An antibody Fv against the chaperone NapD from Alphaproteobacteria

Target sequence, possibly a single domain of NapD: MARELHISSLVVHARPEAADAIRPAMARLPGIEIHGEANGKFVLTLETESEQTIVDHLNTISLLDGVLAATLVFHHVEELTEAE

Starting Fv, with heavy (H:) and light (L:) chains each numbered sequentially: VH: EVQLLESGGGLVQPGGSLRLSCAASGFTFSSFLMSWVRQAPGKGLEWVSSITSRSSRAYYADSVKGRFTISRDNSKNTLYLQMNSLRAEDTAVYYCARFLDPKHLNENLDDVWGQGTTVTVSS VL: QAVLTQPASLSASPGASASLTCTLRSGLNADAYFIYWYQQKPGSPPQYLLRYLFEEFKQQGSGVPSRFSGSKDASANAGILLISGLQSEDEADYYCMIFYGTSVVFGGGTKLTVL

This is the structural model for those sequences.
Amino acid sequence: MARELHISSLVVHARPEAADAIRPAMARLPGIEIHGEANGKFVLTLETESEQTIVDHLNTISLLDGVLAATLVFHHVEELTEAE
Amino acid sequence: EVQLLESGGGLVQPGGSLRLSCAASGFTFSSFLMSWVRQAPGKGLEWVSSITSRSSRAYYADSVKGRFTISRDNSKNTLYLQMNSLRAEDTAVYYCARFLDPKHLNENLDDVWGQGTTVTVSS
Amino acid sequence: QAVLTQPASLSASPGASASLTCTLRSGLNADAYFIYWYQQKPGSPPQYLLRYLFEEFKQQGSGVPSRFSGSKDASANAGILLISGLQSEDEADYYCMIFYGTSVVFGGGTKLTVL
């Protein structure tokens, strides 16, 4: 069975004063990369091996104190071969 | 300079087939999601299909699912669209495009369009 | 309901400003999406203008004059393309676009007439 790589983009809106706490909490999530941040707004990519991990990370981010919304704005899947 | 050049358009009868090509140059083709967009005469832009950088997944508009197949050859920097079971409503100019998907949104790069190739499906 | 809605036409005078809207359907939040804008003149392919998420995260196309700018109107759930100092060559069709799920979605386009 081929393994899947799920590549997703998220936009997170948070209260600006909460950004310093939120940033490291998101950065610790496996597969997260922060591509941009300003005024409590974050642009992230998320590389995961399943859709369930995407849902779990969205739920975790949405519950962080100061996060107003987390939106999955793009999602595609690559199939990995053993050599990749 | 980044360029996309479509070819393969023409006149074809309903139920026929046609294969479009798009030659890419001036960028690392294998790093980008690539798309086909069509425009029927006098109409707006309609997304047709996209293919991931590694060719492992392809996505299609409902109007073309099961009839069109997008593919790419990264060693030749070429994108393809195989169009089968063509219908009159498939008549359009077909554009090859590189849209900077969310993975590349922090990069200072432009979206790029080809000049288009015309497909006419008529009896 | 269409994912993106644009008015079919808009007219404005030379030297004035035009504000072109791209409204996201109910249930989507325009503030979350990069809004891409393209210009198309008759007989030509579309040309990339810019993309806009928020003021700190936007990109102007190479060679696109600064009188073209992006913004958003949260109360209208819309992206905005502002064209100031209108010139006759700005007369064209304008399309907005977003990445949406696994797809790319275009608005229906606005024909801008400069009178």
């Amino acid at each position: 069975m081929a393994r899947e790589l799920h590549i997703s983009s998220l936009v997170v809106h948070a209260r600006p004063e909460a950004a310093d706490a939120i940033r490291p909490a998101m950065a610790r999530l496996p597969g997260i990369e922060i591509h941009g941040e300003a005024n409590g707004k974050f642009v992230l990519t998320l590389e995961t091996e399943s859709e369930q991990t995407i849902v779990d990370h969205l739920n975790t981010i949405s519950l962080l104190d100061g996060v107003l919304a987390a939106t999955l704005v793009f999602h595609h899947v690559e199939e990995l071969t053993e050599a990749e | 300079e980044v360029q996309l050049l479509e070819s393969g358009g023409g006149l074809v009868q309903p139920g026929g087939s046609l294969r479009l090509s798009c030659a890419a140059s001036g960028f690392t083709f294998s790093s980008f999601l690539m798309s086909w967009v069509r425009q029927a005469p006098g109409k707006g832009l309609e997304w047709v299909s996209s293919i991931t950088s590694r060719s492992s997944r392809a996505y299609y508009a409902d109007s073309v699912k099961g009839r069109f197949t997008i593919s790419r050859d990264n060693s030749k920097n070429t994108l393809y669209l195989q169009m089968n079971s063509l219908r009159a409503e498939d008549t359009a100019v077909y554009y090859c495009a590189r849209f900077l998907d969310p993975k590349h949104l922090n990069e200072n790069l432009d979206d790029v369009w080809g000049q288009g190739t015309t497909v006419t499906v008529s009896s | 309901q269409a994912v993106l809605t644009q008015p079919a036409s808009l007219s404005a005078s030379p030297g004035a400003s035009a504000s072109l809207t791209c409204t996201l359907r109910s249930g989507l939040n325009a503030d979350a999406y990069f809004i891409y804008w393209y210009q198309q003149k008759p007989g030509s392919p579309p040309q990339y203008l810019l993309r806009y998420l928020f003021e700190e995260f936007k990109q102007q196309g190479s060679g696109v004059p600064s009188r073209f700018s992006g913004s958003k109107d949260a109360s209208a759930n819309a992206g905005i393309l502002l064209i100031s100092g209108l010139q006759s060559e700005d007369e064209a069709d304008y399309y907005c676009m977003i990445f949406y799920g696994t797809s790319v979605v275009f608005g229906g386009g606005t024909k801008l007439t400069v009178l």

All structures and binding effects described here are computed, and none is measured.

Mutant 1. H:Thr52Arg replaces a CDR-H2 threonine that lies against target His76 and Glu78 and hydrogen-bonds to the latter (target residues carry no prefix throughout). Introducing it is predicted to lower affinity sharply, so the starting design remains the parent, the best design so far. The mutant has no reliable modelled pose. Arginine might seem a good partner for glutamate, but it is probably too large for the space the threonine fills.

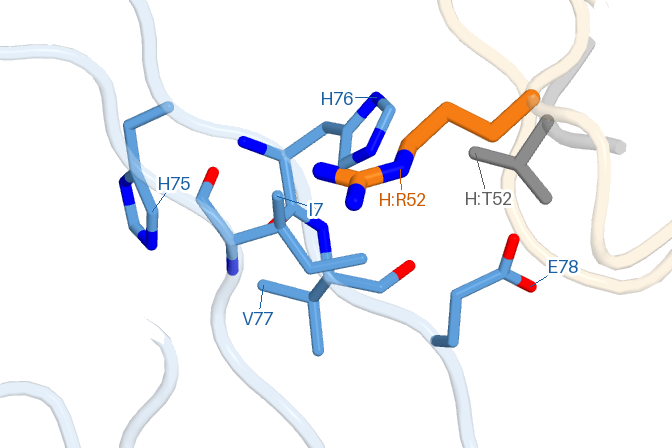
H:Thr52Arg laid onto the parent's pose, with the old side chain gray, the new one orange, and target Ile7 and His75 to Glu78 blue. Only one of the repeated predictions is pictured each time, with dashes for its possible hydrogen bonds; a bond that most other predictions lack is treated as absent in the text.

Mutant 2. H:Arg54Asp changes a CDR-H2 arginine that rests against Glu78 and hydrogen-bonds to it through the backbone. The complex is predicted to be far less tight than the parent's, and the substitution is dropped. The new contacts cannot be placed with confidence, though repulsion between aspartate and the acidic Glu78 and Glu79 is a plausible cause.

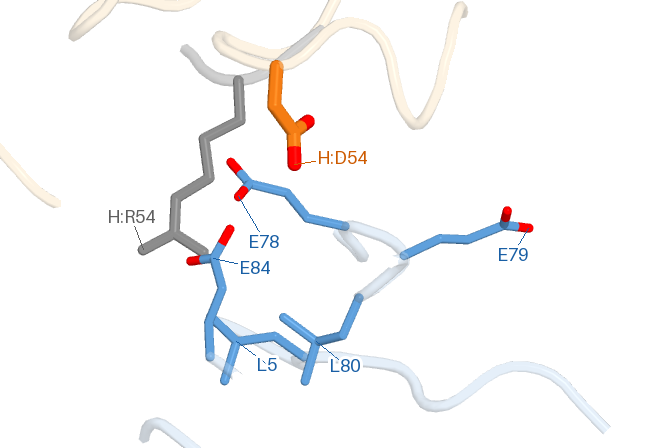
H:Arg54Asp with target Leu5, Glu78, Glu79, Leu80 and Glu84.

Mutant 3. H:Arg54Ala trims the same arginine beside Glu78 to a methyl group. This binder is predicted to underperform the parent and is set aside. Its pose is also uncertain. Alanine costs less than aspartate, which suggests that losing the long, positive side chain does some harm and that a negative charge adds to it.

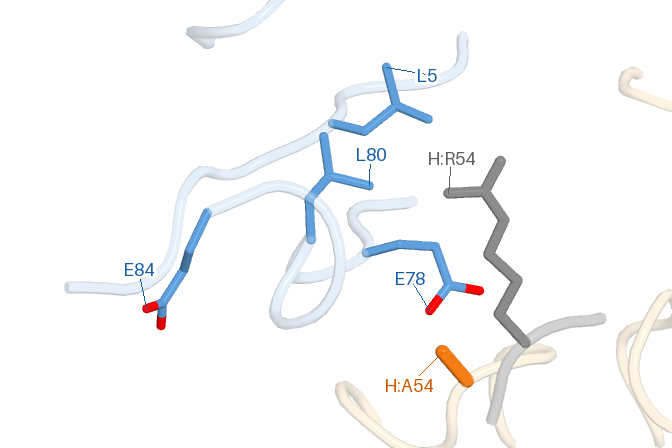
H:Arg54Ala with target Leu5, Glu78, Leu80 and Glu84.

Mutant 4. L:Ala32Asp replaces a CDR-L1 alanine that touches Thr71. Set against the parent, the mutant shows superior predicted binding and becomes the new parent. Aspartate stays against Thr71 and hydrogen-bonds to it and to His13, so the gain probably comes from polar partners that a methyl group cannot use. Elsewhere, L:Thr102 gains packing and a backbone hydrogen bond with His76, while H:Asn106 loses its bond to the His35 backbone and L:Asp31 eases away from His13.

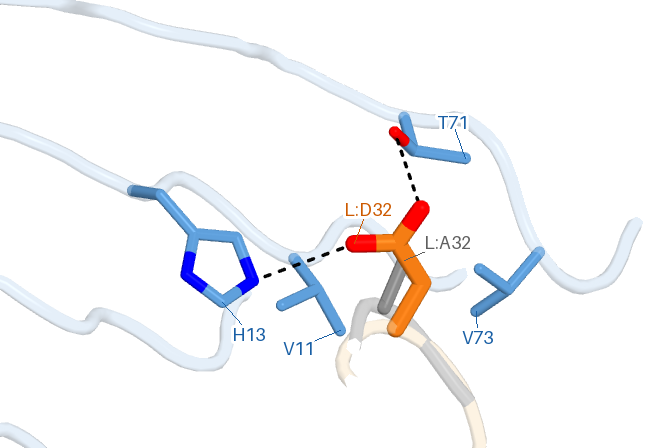
L:Ala32Asp with target Val11, His13, Thr71 and Val73.

Mutant 5. H:Ser53Pro replaces a CDR-H2 serine whose backbone and side chain hydrogen-bond to Glu78. The expected effect is that binding gets neither stronger nor weaker, and the parent stays. Proline cannot donate a hydrogen bond and only grazes Glu78. A new bond from the H:Ser56 backbone to that glutamate may compensate.

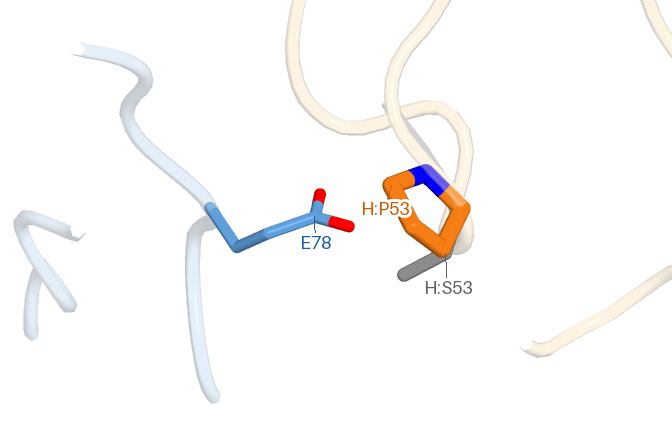
H:Ser53Pro with target Glu78.

Mutant 6. H:Asn106Asp puts a charge on a CDR-H3 residue that leans on His35. The modelled complex is likely no different in strength from the parent's, so asparagine is kept. Aspartate makes only marginal contact with His35, suggesting that this packing contributes little.

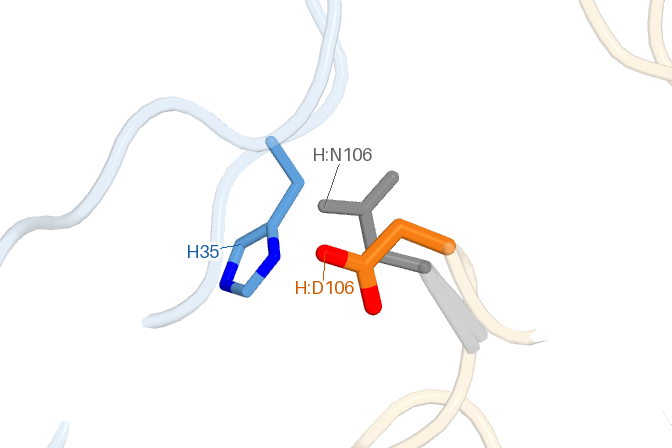
H:Asn106Asp with target His35.

Mutant 7. L:Gly101Gln adds a side chain to a CDR-L3 glycine that forms a backbone-to-backbone hydrogen bond with His75. Introducing it leaves predicted affinity about the same, and it is not carried forward. The backbone now pairs with Val73 as well, and H:Asn106 gains a hydrogen bond to His35. Extra hydrogen bonds need not help, perhaps because they replace bonds to water.

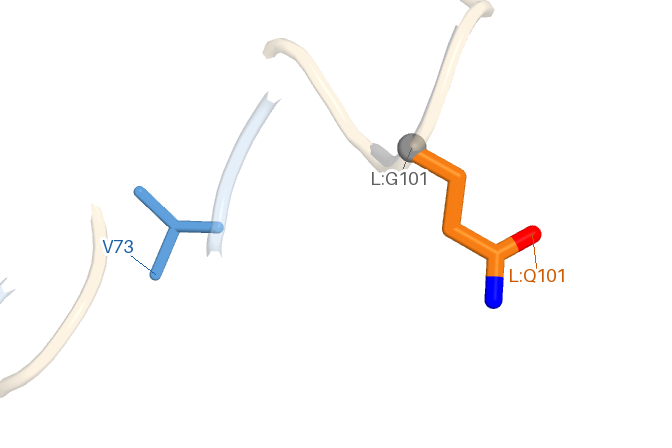
L:Gly101Gln with target Val73.

Mutant 8. H:Asp101Glu adds a methylene to a CDR-H3 aspartate that sits against Phe74. The complex is predicted to be far tighter than the parent's, and this mutant becomes the parent. Glutamate keeps the Phe74 contact, and the differences appear around it: H:Lys103 settles against His35 and Thr45, and H:Leu105 against His35. Meanwhile H:Asn106 leaves His35, and L:Leu53 and L:Phe54 leave Val43. Since the charge is unchanged, the longer side chain probably acts by letting CDR-H3 seat better on the target's strands.

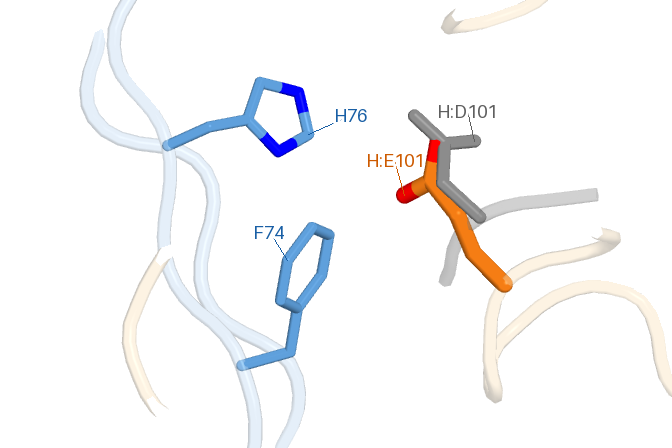
H:Asp101Glu with target Phe74 and His76.

Mutant 9. L:Gly101Ala puts a methyl group on the glycine that pairs with the His75 backbone. The binder is predicted to perform like the parent, which is retained. The pairing survives, H:Asn106 bonds to the His35 backbone, and L:Phe54 loses contact with His13. As with glutamine, the side chain seems to matter little because the interaction runs through the main chain.

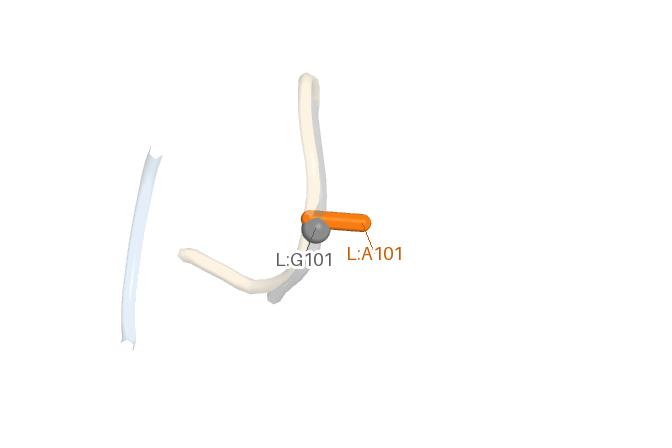
L:Gly101Ala, with no target residue near enough to be drawn.

Mutant 10. L:Tyr33Ile exchanges a CDR-L1 tyrosine lying on Val73 for a branched aliphatic residue. Its computed binding is indistinguishable from the parent's, and tyrosine stays. Isoleucine scarcely reaches Val73, but H:Pro102 now does, and L:Leu53 and L:Phe54 meet Val11. These gains may offset the loss of the L:Asp32 hydrogen bond and the L:Phe54 packing at His13.

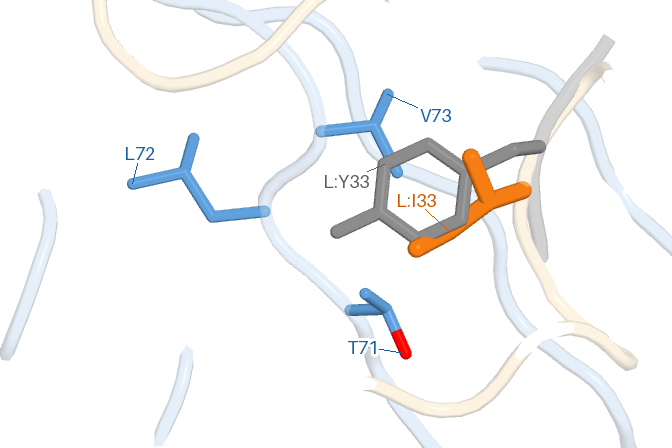
L:Tyr33Ile with target Thr71, Leu72 and Val73.

Mutant 11. L:Thr102Glu replaces a CDR-L3 threonine that, in this parent, only brushes Phe74 and His75. The predicted effect is no real change in binding, and the substitution is left out. Glutamate forms a hydrogen bond to His75, which may only just repay the cost of desolvating and ordering a flexible, charged side chain.

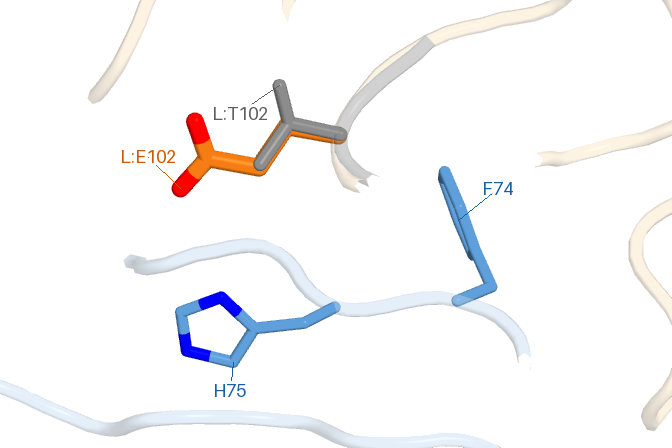
L:Thr102Glu with target Phe74 and His75.

Mutant 12. L:Glu56Gln neutralizes a CDR-L2 glutamate that contacts Ala38 and hydrogen-bonds to Asn39 in a target loop. The resulting complex is expected to be about as tight as before, so the parent stands. Glutamine keeps the Ala38 contact and loses the bond to Asn39, implying that neither that bond nor the charge is essential.

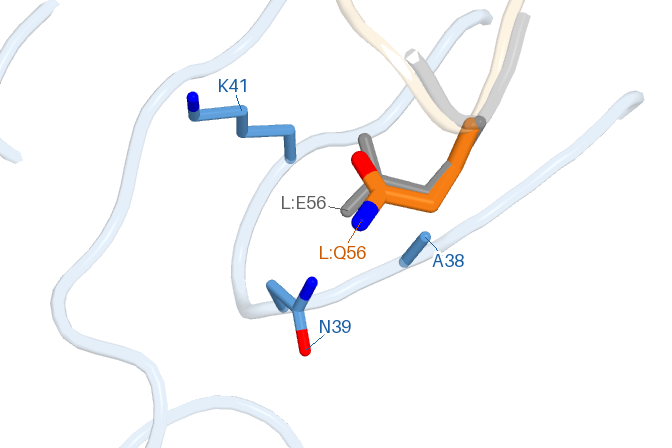
L:Glu56Gln with target Ala38, Asn39 and Lys41.

Mutant 13. H:Lys103Tyr replaces the CDR-H3 lysine that lies across His35 and Thr45. Introducing it lowers predicted affinity, and lysine is kept. Tyrosine holds on to Thr45 but not His35, and a new hydrogen bond from H:Glu101 to His76 does not make up the difference. A rigid ring probably cannot follow the surface as lysine does, and the lost charge may also count.

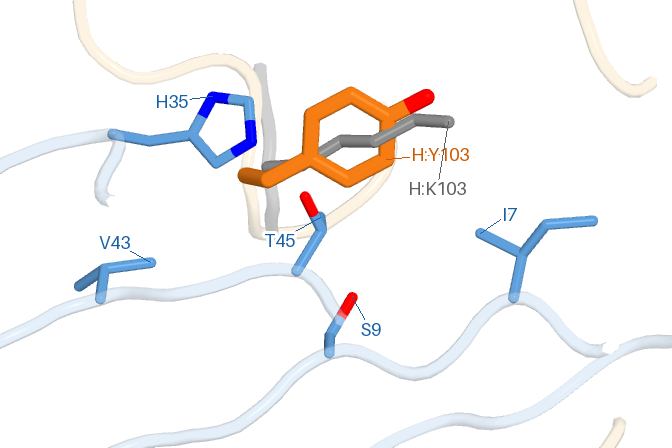
H:Lys103Tyr with target Ile7, Ser9, His35, Val43 and Thr45.

Mutant 14. H:Lys103Ser puts a short polar residue in place of the same lysine on His35 and Thr45. The complex is predicted to be far less tight than the parent's, and the mutant is dropped. Serine only skims Ser9, His35 and Thr45, and H:Leu105 also loses His35, although H:Glu101 again bonds to His76. Serine and tyrosine both remove the charge, so the larger penalty here points to lost reach and packing.

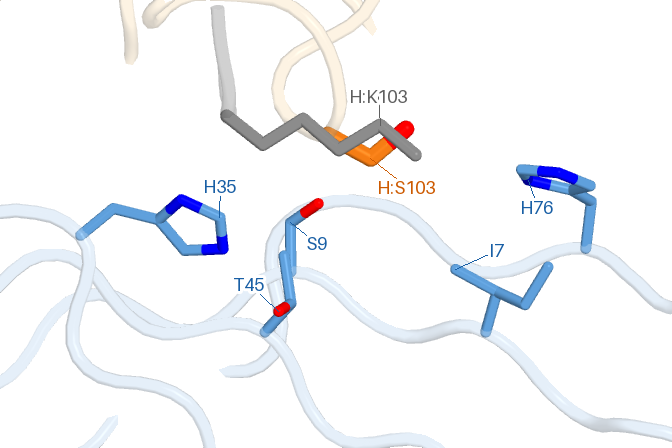
H:Lys103Ser with target Ile7, Ser9, His35, Thr45 and His76.

Mutant 15. L:Tyr33Val swaps the tyrosine on Val73 for a small hydrophobic residue. The binder is predicted to match the parent and is not adopted. Valine keeps contact with Val73, and its surroundings shift as they do with isoleucine: H:Pro102 gains Val73, L:Leu53 and L:Phe54 gain Val11, and L:Asp32 and L:Phe54 release His13. The aromatic ring appears dispensable.

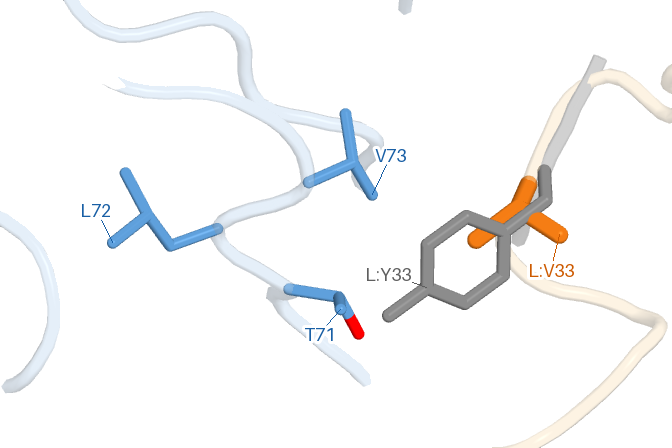
L:Tyr33Val with target Thr71, Leu72 and Val73.

Mutant 16. H:Ser53Pro again replaces the serine that hydrogen-bonds to Glu78, now in a parent carrying H:Glu101. Against this parent its predicted binding is superior, and the substitution is carried forward. Proline makes only glancing contact with His76 and Glu78, so the contacts do not explain the gain. It may stiffen CDR-H2 in a useful shape, and the contrast with mutant 5 suggests that any benefit depends on the rest of the binder.

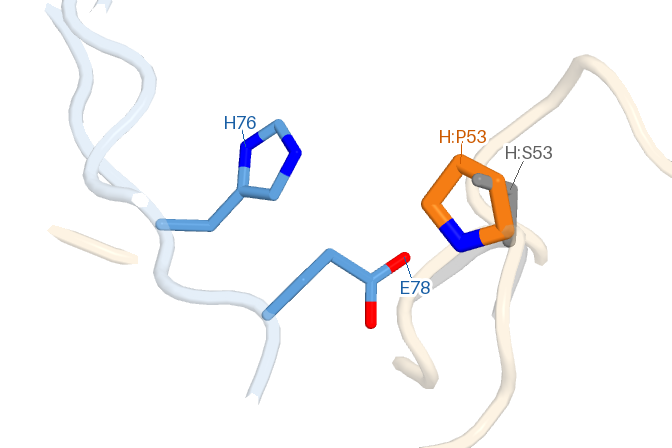
H:Ser53Pro with target His76 and Glu78.

Mutant 17. L:Asp31Tyr replaces a CDR-L1 aspartate that hardly reaches His13. Binding is expected to get neither stronger nor weaker, and the parent is unchanged. The tyrosine ring does lie against His13, but the contact may be too peripheral to add much.

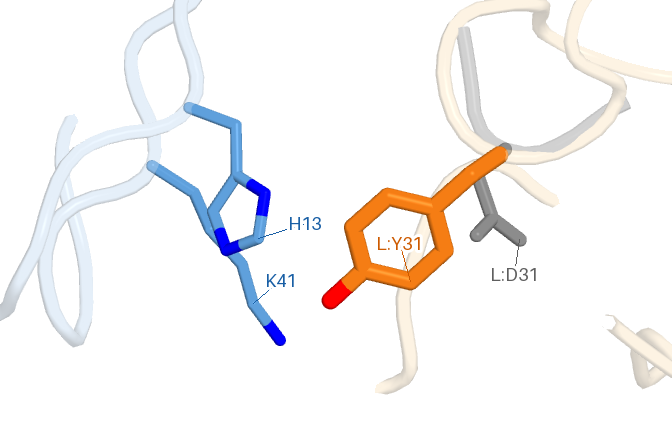
L:Asp31Tyr with target His13 and Lys41.

Mutant 18. L:Tyr33Lys puts a positive charge where the tyrosine meets Val73. The modelled complex is likely no tighter or looser than the parent's, and tyrosine remains. Lysine lightly touches Thr71 and Val73, while L:Glu56 gains contact with Lys41. Together with isoleucine and valine, it suggests a position with little preference among the side chains tried.

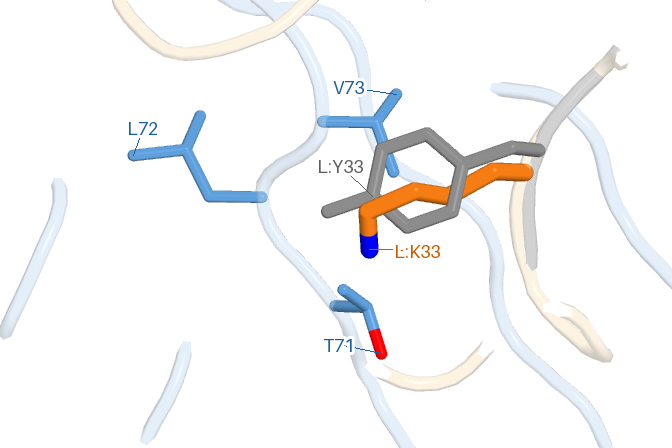
L:Tyr33Lys with target Thr71, Leu72 and Val73.

The best design overall is mutant 16, which combines L:Ala32Asp, H:Asp101Glu and H:Ser53Pro. It is predicted to bind far better than the starting Fv, and its interface is modelled with confidence.

Its sequence is: VH: EVQLLESGGGLVQPGGSLRLSCAASGFTFSSFLMSWVRQAPGKGLEWVSSITPRSSRAYYADSVKGRFTISRDNSKNTLYLQMNSLRAEDTAVYYCARFLEPKHLNENLDDVWGQGTTVTVSS VL: QAVLTQPASLSASPGASASLTCTLRSGLNADDYFIYWYQQKPGSPPQYLLRYLFEEFKQQGSGVPSRFSGSKDASANAGILLISGLQSEDEADYYCMIFYGTSVVFGGGTKLTVL

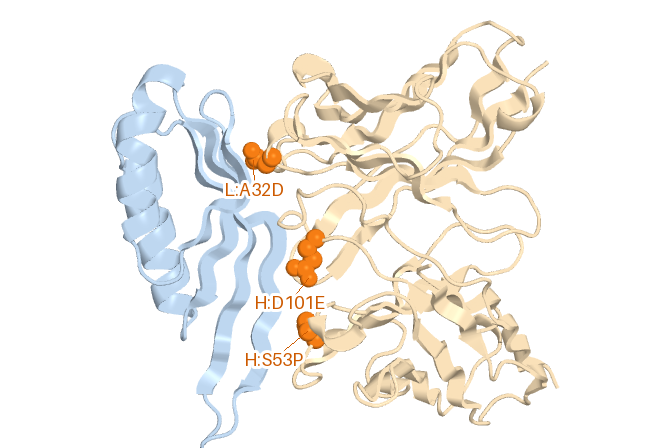
The whole final complex, with the target pale blue, the binder pale orange, and the side chains of L:Asp32, H:Pro53 and H:Glu101 as orange spheres.

The predictions favor a binder that follows the target's strand residues from Thr71 to Glu79 and also covers the strands bearing His13, His35 and Thr45. At the acidic end, H:Thr52, H:Ser56 and the backbone of H:Arg54 hydrogen-bond to Glu78, while H:Arg57 forms salt bridges with Glu4 and Glu79. The preferred pattern is a small hydroxyl residue at H:52, arginine at H:54 and, with H:Glu101 present, proline at H:53.

In CDR-H3, the predictions favor reach: glutamate over aspartate at H:101 against Phe74, and a long, flexible lysine at H:103 across His35 and Thr45, with H:Leu105 alongside. In the light chain they favor aspartate at L:32, a hydrogen-bond acceptor for His13 and Thr71. H:Leu33 and L:Phe99 on Phe74, H:Tyr59 on His76, and L:Phe57 on Gly36, Glu37 and Val43 add packing in the model, though their importance is untested.

The changes to avoid, on these predictions, are a bulky arginine at H:52, a short or especially an acidic residue at H:54, and tyrosine or especially serine at H:103. The substitutions tried at L:31, L:33, L:56, L:101, L:102 and H:106 leave predicted binding about level, even when they add a contact, so these positions offer room for variation with little sign of gain.